Engineering an antibody Fv against ribosomal protein uL22

The starting design is an antibody Fv that sits against the C-terminal stretch of large ribosomal subunit protein uL22 and its neighbouring loops. All structures and binding effects described here are computed, not measured.

Target sequence: MEAKATAKFVRYTPRKVNQVLALIRNKKVEKTLEILSFLPKSTAVLVKKVLKSATANAGKFEDYSGLKVKEAWVGNGPILKRIRAGSKGRSMPIKKRTVHLTIIVTDASTYLRKK

Starting design: VH: QVQLPESGPRLVKPSETLSLTCSVSGESIDNDEYYWTWIRQHPGKGLEWIGNIYYNGRTDYSPSLKTRLTISIDTSKNQFYLRLNSATAADTAVYYCARLLIIWDRGTIRGVAMDVWGQGTTVTVSS VL: DIVMTQSPLSLPVTPGEPASISCRSSQSLLDSDGNNDLDWYLQKPGQSPQLLIYLASERASGVPDRFSGSGSGTYFTLKISRVEAEDVGVYYCMQSDDLPLTFGQGTKVEIK

A model of the two together, with the target as the first chain:
């Protein structure tokens, strides 16, 4: 009934990812893929990839009818700390935020059969 | 206000196909929150579930009727249909369509309930 | 198939008094999430059925609070705290735990 996929260590901020996720929660997967295909944002490509992975885990590859985005969220991942050499001979610390993007899809069309 | 009127012939001859239409008004049938259901009631008897259909065309059929039964949906006409082949007198009943609500709680389905019913249509199978 | 058995089959009542209807299932209706997949419906004379109670105990929208459902597993009860004349009709329990969906045989409530 449910299937999920997670992309770990994603190199986007939670705010950027959540802007896209707000458009897809509780929608049919078919509609969601349409929305994501027309967004001119790199985060939409990531979200679409994770969504397709979740549908593949549900056993659906080209026929998404009956699937719905149940949940979509970002969780905090580790902060990647990097050191970059500065032109003045000093180290320049850099923090790179990472997130974990999770999408869960559900197939309500089979709910009654699973008992 | 959602309404589910049933329509179709009131008299069907034995061996012919019983065909009914449920016309949904007040909302779109292309809706992932509901199953669309057929139920019947034989004269002086209780209720019998026939089957249901989801907006994507997936069906569940009563095992006792499955070999003769087809339920279909046309989202462009906002209608779903019942066809019961090889009708006999035992198919004489009042036929209802109903909306079977899928009850969600924070992304989990808790259950189902038939929250809206049609008015019913009587079908008699007789020579 | 899950067999649903109602008791009593006929229930004459006096307006203003309580009424109680029971429903037994041939197997547990408690799903893995702890929900009881049992509904109650009322069919008033000359009308279509209408939903009263879902998930064993939840009142449907617009249903008066004199109706209450209880029970779990294989035994369920519908209670009417103070019967009114408009409450006459046939009451059905239905299980949605396993296909096919099955109804009890009905309980006819009428004014004596």
């Amino acid at each position: 009934m449910e299937a999920k996929a997670t992309a770990k260590f994603v190199r986007y901020t939670p705010r950027k990812v959540n802007q896209v996720l707000a458009l897809i929660r509780n929608k049919k997967v078919e509609k969601t893929l349409e929305i994501l295909s027309f967004l001119p944002k790199s985060t939409a490509v990531l979200v679409k990839k994770v969504l397709k992975s979740a549908t593949a885990n549900a056993g659906k590859f080209e026929d998404y009818s009956g699937l719905k985005v149940k949940e979509a969220w970002v969780g905090n991942g580790p902060i990647l700390k990097r050191i970059r050499a500065g032109s003045k001979g000093r180290s320049m610390p850099i923090k790179k935020r990472t997130v974990h993007l999770t999408i869960i899809v559900t197939d309500a069309s089979t709910y009654l059969r699973k008992k | 206000q959602v309404q589910l009127p049933e329509s179709g012939p009131r008299l069907v001859k034995p061996s012919e196909t019983l065909s009914l239409t449920c016309s949904v008004s007040g909302e779109s049938i292309d809706n992932d929150e509901y199953y669309w259901t057929w139920i019947r009631q034989h004269p002086g008897k209780g209720l019998e579930w026939i089957g249901n259909i989801y907006y994507n065309g997936r069906t569940d059929y009563s095992p006792s009727l499955k070999t003769r039964l087809t339920i279909s949906i046309d989202t462009s006409k906002n209608q779903f249909y019942l066809r019961l082949n090889s009708a006999t007198a035992a198919d004489t009943a009042v036929y209802y369509c109903a909306r079977l609500l899928i009850i969600w709680d924070r992304g989990t389905i808790r259950g189902v309930a038939m929250d809206v019913w049609g008015q019913g249509t009587t079908v008699t199978v007789s020579s | 198939d899950i067999v649903m058995t109602q008791s009593p089959l006929s229930l004459p009542v006096t307006p203003g008094e309580p009424a109680s209807i029971s429903c037994r299932s041939s197997q547990s209706l408690l799903d893995s999430d702890g929900n009881n997949d049992l509904d109650w419906y009322l069919q008033k004379p000359g009308q279509s059925p209408q939903l009263l109670i879902y998930l064993a105990s939840e009142r449907a929208s617009g249903v008066p609070d004199r109706f209450s459902g209880s029970g779990s597993g294989t035994y369920f009860t519908l209670k009417i705290s103070r019967v009114e004349a408009e409450d006459v009709g046939v009451y059905y329990c239905m299980q949605s735990d396993d296909l096919p969906l099955t109804f009890g045989q009905g309980t006819k409530v009428e004014i004596k």

Residues are numbered sequentially along each chain. Heavy Tyr35, Tyr54, Trp104, Ile109 and Val112, with light Leu99, gather around the target segment from Thr106 to Leu112. Nearby, heavy Asp30, Asp32 and Asp60 form salt bridges with target Lys28, Lys68 and Arg113, respectively, while light Asp37 and Asp97 pair with target Lys115. Each step modifies the best design so far, called the parent.

Step 1. Heavy Arg58 changes to Pro and heavy Arg106 to Gly. Arg58, in CDR-H2, hydrogen-bonds to target Ser109 and lies near target Lys60 and Arg113; Arg106, in CDR-H3, grazes target Lys70. The prediction flags a possible affinity gain, and the variant becomes the parent. Pro58 rests against target Ser109, and heavy Asp32 takes over the Lys28 salt bridge. Removing positive charge near a basic surface probably eases repulsion, though neither substitution can be credited alone.

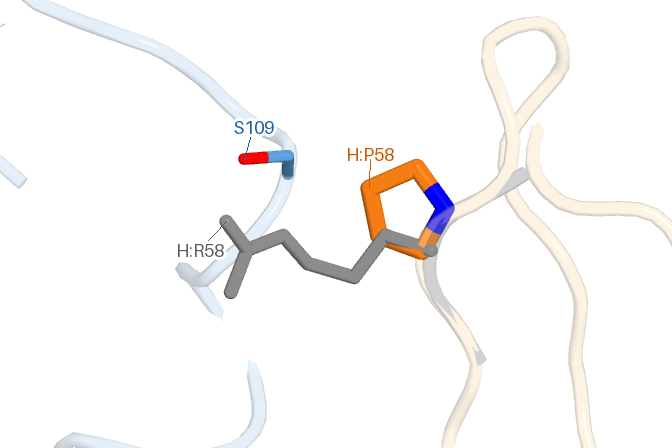
Heavy Arg58 to Pro beside target Ser109, with the old binder laid onto the new pose (old side chain gray, new orange, target blue). Only one of the repeated predictions is pictured each time, with dashes for its possible hydrogen bonds; the text follows the consensus of the predictions, so the two can differ.

Step 2. Heavy Arg110, a CDR-H3 residue that brushes target Tyr111, changes to Asn. In this variant, the predicted hold on the target is essentially unchanged, and the parent stays. Asn110 makes the same marginal contact, suggesting that this side chain contributes little.

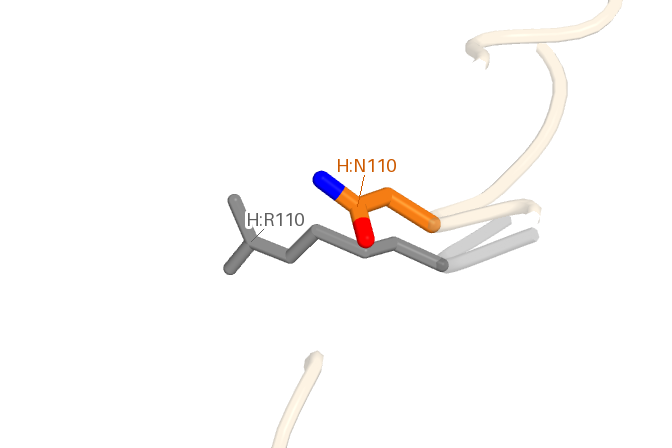
Heavy Arg110 to Asn, with no target residue near enough to draw.

Step 3. Heavy Asp60, the CDR-H2 partner of target Arg113, changes to Gln. Carrying this substitution, the Fv is predicted to bind better than the parent, and replaces it. Gln60 gives up the salt bridge and only skims target Ser109 and Leu112. Elsewhere, heavy Tyr35 gains a hydrogen bond to the target Ser109 backbone, and heavy Gly107 and Ile109 engage target Thr106. The neutral amide may allow a seating worth more than the lost ion pair.

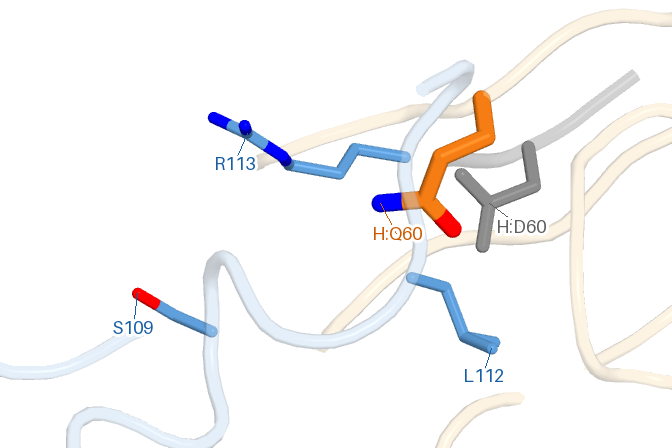
Heavy Asp60 to Gln, with target Ser109, Leu112 and Arg113.

Step 4. Heavy Glu33 changes to Gln and heavy Tyr55 to Gly. Glu33, in CDR-H1, just reaches target Lys28; Tyr55, in CDR-H2, lies against target Ser65 and hydrogen-bonds to it. Applied together, the substitutions are predicted to benefit binding, and both are carried forward. Neither new residue keeps a steady target contact, but heavy Asp32 now meets target Ser65, heavy Tyr54 meets target Ala108, and heavy Tyr35 bonds to the target Leu112 backbone. Removing the ring may let its neighbours settle closer, although the two effects are not separated.

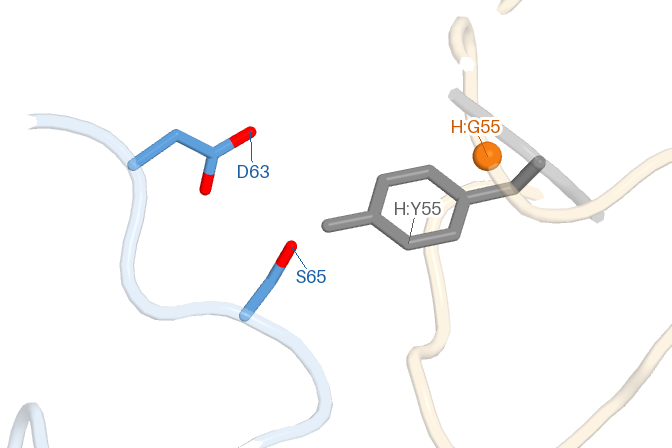
Heavy Tyr55 to Gly, with target Asp63 and Ser65.

Step 5. Light Leu99, in CDR-L3, changes to Thr. The leucine leans on target Leu112 and Arg113 and shares a backbone hydrogen bond with the latter. If the Fv takes on Thr, its computed engagement is preserved, so the parent stays. Thr99 touches the same two residues and bonds instead to the target Lys114 backbone, apparently an even trade.

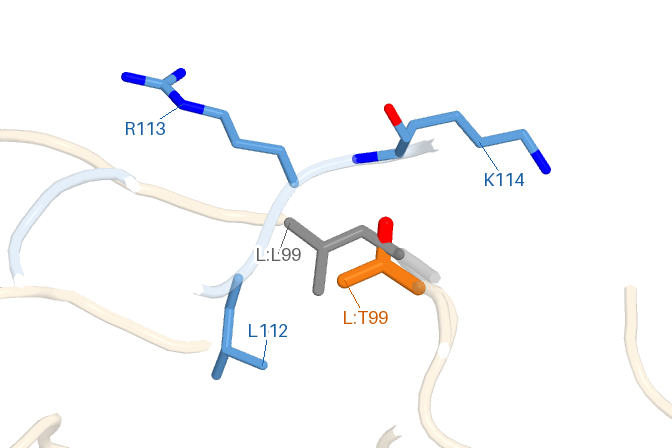
Light Leu99 to Thr, with target Leu112, Arg113 and Lys114.

Step 6. Heavy Ile102, in CDR-H3 and only faintly in contact with target Ala108, changes to Thr. Incorporating it is expected to reduce affinity sharply, and it is discarded. Thr102 sits more firmly against Ala108, but heavy Asp32, Tyr54 and Gly107 lose contacts with target Ser65, Gly66 and Thr106, respectively. Isoleucine may support the binding loops in a way that a smaller, polar residue cannot.

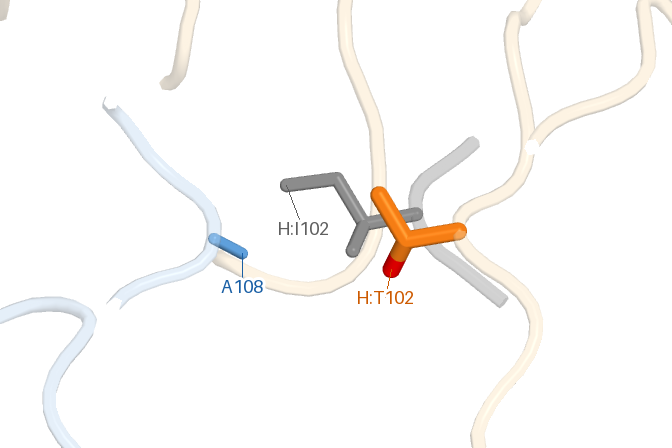
Heavy Ile102 to Thr, with target Ala108.

Step 7. Heavy Tyr54 changes to Phe and heavy Ile109 to Leu. Tyr54, in CDR-H2, covers target Gly66, Ala108 and Ser109; Ile109, in CDR-H3, fits against target Thr106, Ala108 and Tyr111. The prediction flags a possible large affinity loss, and the parent stands. No reliable pose emerges, so contacts cannot explain the result. The missing hydroxyl, the shifted branch point or both could be responsible.

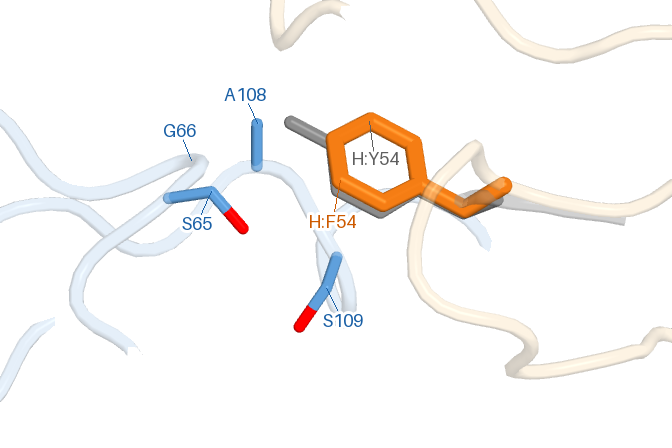
Heavy Tyr54 to Phe, laid onto the parent's pose, with target Ser65, Gly66, Ala108 and Ser109.

Step 8. Heavy Leu100 and light Asp98 both change to Trp. Leu100, in CDR-H3, grazes target Leu112; Asp98, in CDR-L3, lies against target Lys115 and bonds to its backbone. In this variant, the predicted hold is far weaker, and neither substitution is kept. The Fv cannot be placed with confidence. Two bulky rings may crowd the site, and an acid near the target's basic tail is also lost.

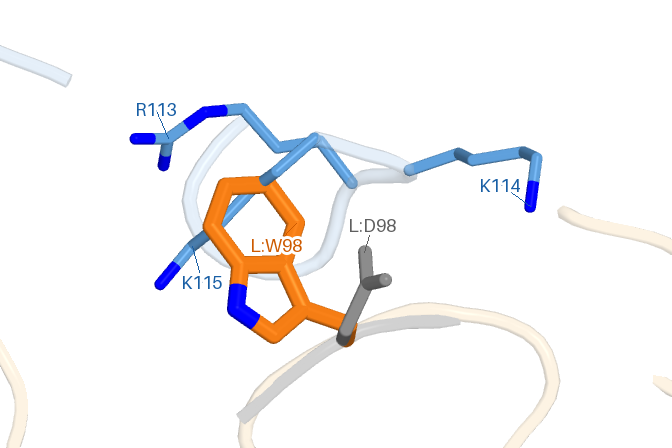
Light Asp98 to Trp, laid onto the parent's pose, with target Arg113, Lys114 and Lys115.

Step 9. Heavy Ile109, nestled against target Thr106, Ala108 and Tyr111, changes to Met. Carrying it, the Fv is predicted to bind far worse than the parent, which is retained. The pose is uncertain, but this single substitution shows that the position is sensitive. Since Met and Leu are both hydrophobic, isoleucine's compact, beta-branched shape is probably what matters.

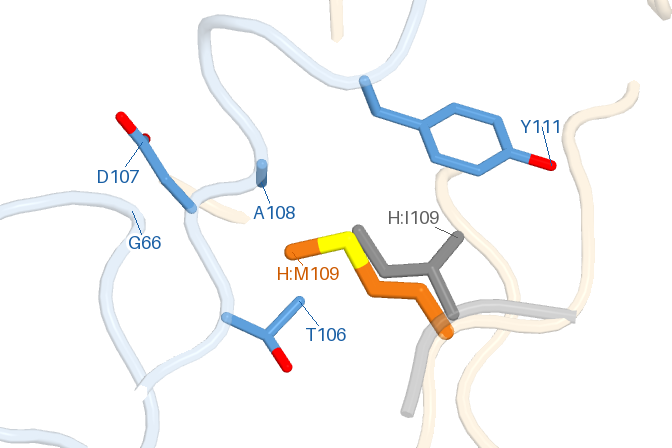
Heavy Ile109 to Met, laid onto the parent's pose, near target Thr106, Ala108 and Tyr111.

Step 10. In CDR-H1, heavy Asp32 changes to Glu and heavy Tyr35 to Gly. Asp32 pairs with target Lys28, touches Ser65 and bonds to the Gly66 backbone. Tyr35 rests on target Leu112 and bonds to the backbones of Ala108 and Leu112. Applied together, the substitutions are predicted to be highly detrimental and are dropped. No dependable pose remains. Losing the tyrosine's ring and hydroxyl is a plausible cause, though the longer acid may contribute.

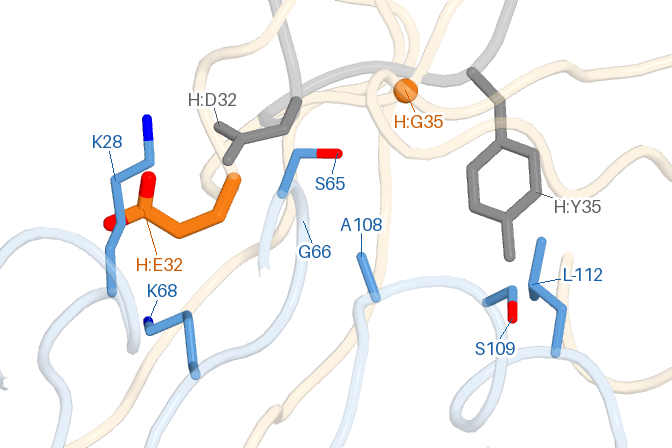
Heavy Asp32 to Glu and Tyr35 to Gly, near target Lys28, Gly66, Ala108 and Leu112.

Step 11. Light Ser96, a CDR-L3 residue just within reach of target Leu112, changes to Asp. If the Fv takes on this charge, its modelled engagement stays about the same, and the parent remains. Asp96 is equally peripheral and finds no salt bridge, which may explain why it adds nothing.

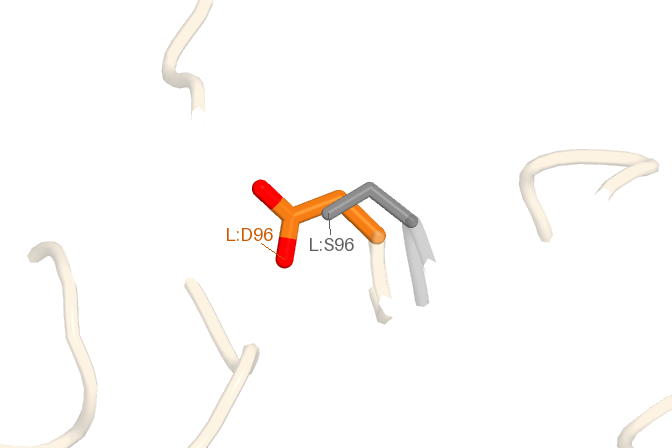
Light Ser96 to Asp, with no target residue near enough to draw.

Step 12. Heavy Ile102, which brushes target Ala108, changes to Asn. Incorporating it is expected to reduce affinity greatly, and it is set aside. There is no trustworthy pose to inspect, but the parallel with Thr supports a structural need for hydrophobic bulk here.

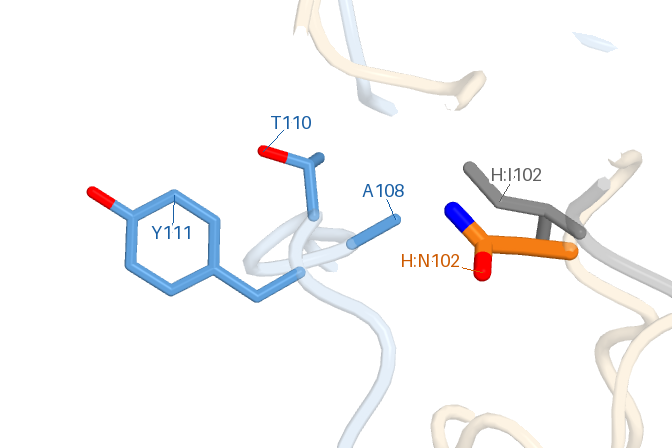
Heavy Ile102 to Asn, with target Ala108, Thr110 and Tyr111.

Step 13. Heavy Tyr35, which bonds to the target backbone at Ala108 and Leu112, changes to Ile. The prediction flags a possible steep loss of affinity, so tyrosine stays. The variant has no well-defined placement. Isoleucine is hydrophobic but lacks the ring's reach and the hydroxyl, which probably anchor this target segment together.

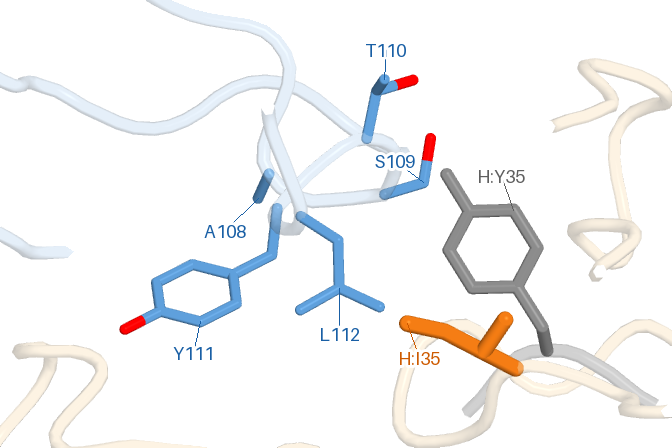
Heavy Tyr35 to Ile, with target Ala108 through Leu112.

Step 14. Light Asp31, in CDR-L1 at the fringe of target Tyr111, changes to Glu. In this variant, the predicted hold is about the same, and the parent is kept. The longer side chain hydrogen-bonds to Tyr111, but a bond at the rim may merely replace one with water.

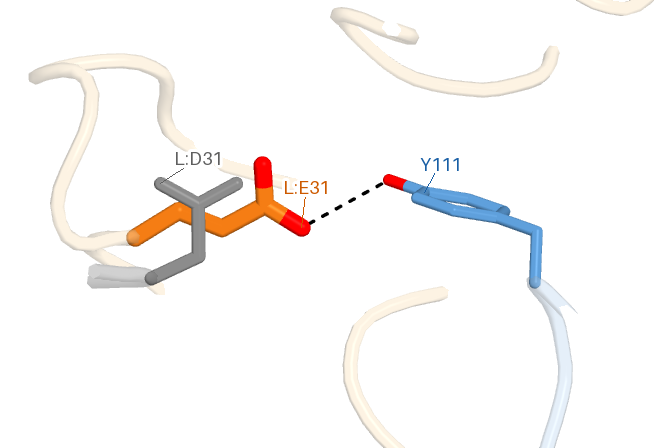
Light Asp31 to Glu, with target Tyr111.

Step 15. Heavy Asp32 changes to Glu and heavy Tyr35 to Ala. Asp32 engages target Lys28, Ser65 and Gly66, while Tyr35 engages target Ala108 and Leu112. Carrying both substitutions, the Fv is predicted to bind far worse than the parent and is not adopted. Glu32 keeps the salt bridge but leaves target Ser65 and Gly66, Ala35 makes no lasting contact, and heavy Gly107 and Ile109 release target Thr106. New hydrogen bonds from heavy Asn56 and Gln60 do not compensate. Step 13 suggests that losing tyrosine could suffice; the effect of Glu32 alone is unknown.

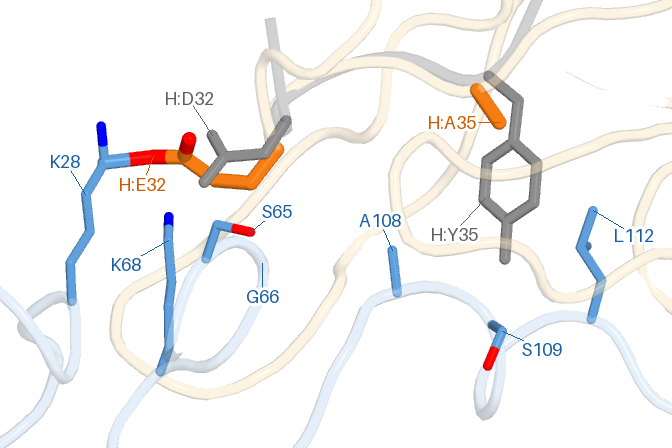
Heavy Asp32 to Glu and Tyr35 to Ala, near target Lys28, Gly66, Ala108 and Leu112.

The best design is the parent established in step 4, predicted to bind far better than the start. Its substitutions all lie in the heavy chain: Glu33 to Gln, Tyr55 to Gly, Arg58 to Pro, Asp60 to Gln and Arg106 to Gly.

Final design: VH: QVQLPESGPRLVKPSETLSLTCSVSGESIDNDQYYWTWIRQHPGKGLEWIGNIYGNGPTQYSPSLKTRLTISIDTSKNQFYLRLNSATAADTAVYYCARLLIIWDGGTIRGVAMDVWGQGTTVTVSS VL: DIVMTQSPLSLPVTPGEPASISCRSSQSLLDSDGNNDLDWYLQKPGQSPQLLIYLASERASGVPDRFSGSGSGTYFTLKISRVEAEDVGVYYCMQSDDLPLTFGQGTKVEIK

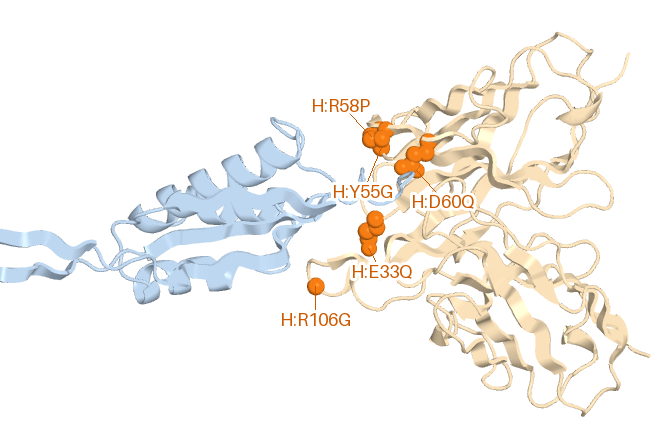
The final complex, with the target pale blue, the binder pale orange and side chains that differ from the start as orange spheres.

In this confidently modelled complex, target Thr106 to Leu112 forms the centre of the site. Here the predictions favor tyrosine at heavy 35 for packing and bonds to the target backbone, isoleucine at heavy 109 for shape, and isoleucine at heavy 102, probably for loop support. Aromatic heavy Tyr54 and Trp104 and aliphatic heavy Val112 complete the packing, while the backbone of heavy Gly107 bonds to target Asn26 and Thr106. At heavy 60, neutral Gln, now bonded to the target Leu112 backbone, is preferred to Asp. Light 99 accepts Leu or Thr.

Around this centre, the favored design meets lysines with acids: heavy Asp32 at target Lys28, light Asp1 at target Lys114, and light Asp97 and Asp98 at target Lys115. It also does without arginines at heavy 58 and 106 and a ring at heavy 55, although that evidence comes from paired substitutions. The predictions argue against polar residues at heavy 102, replacing heavy Tyr35, reshaping heavy Ile109 even conservatively, and placing tryptophans together at heavy 100 and light 98.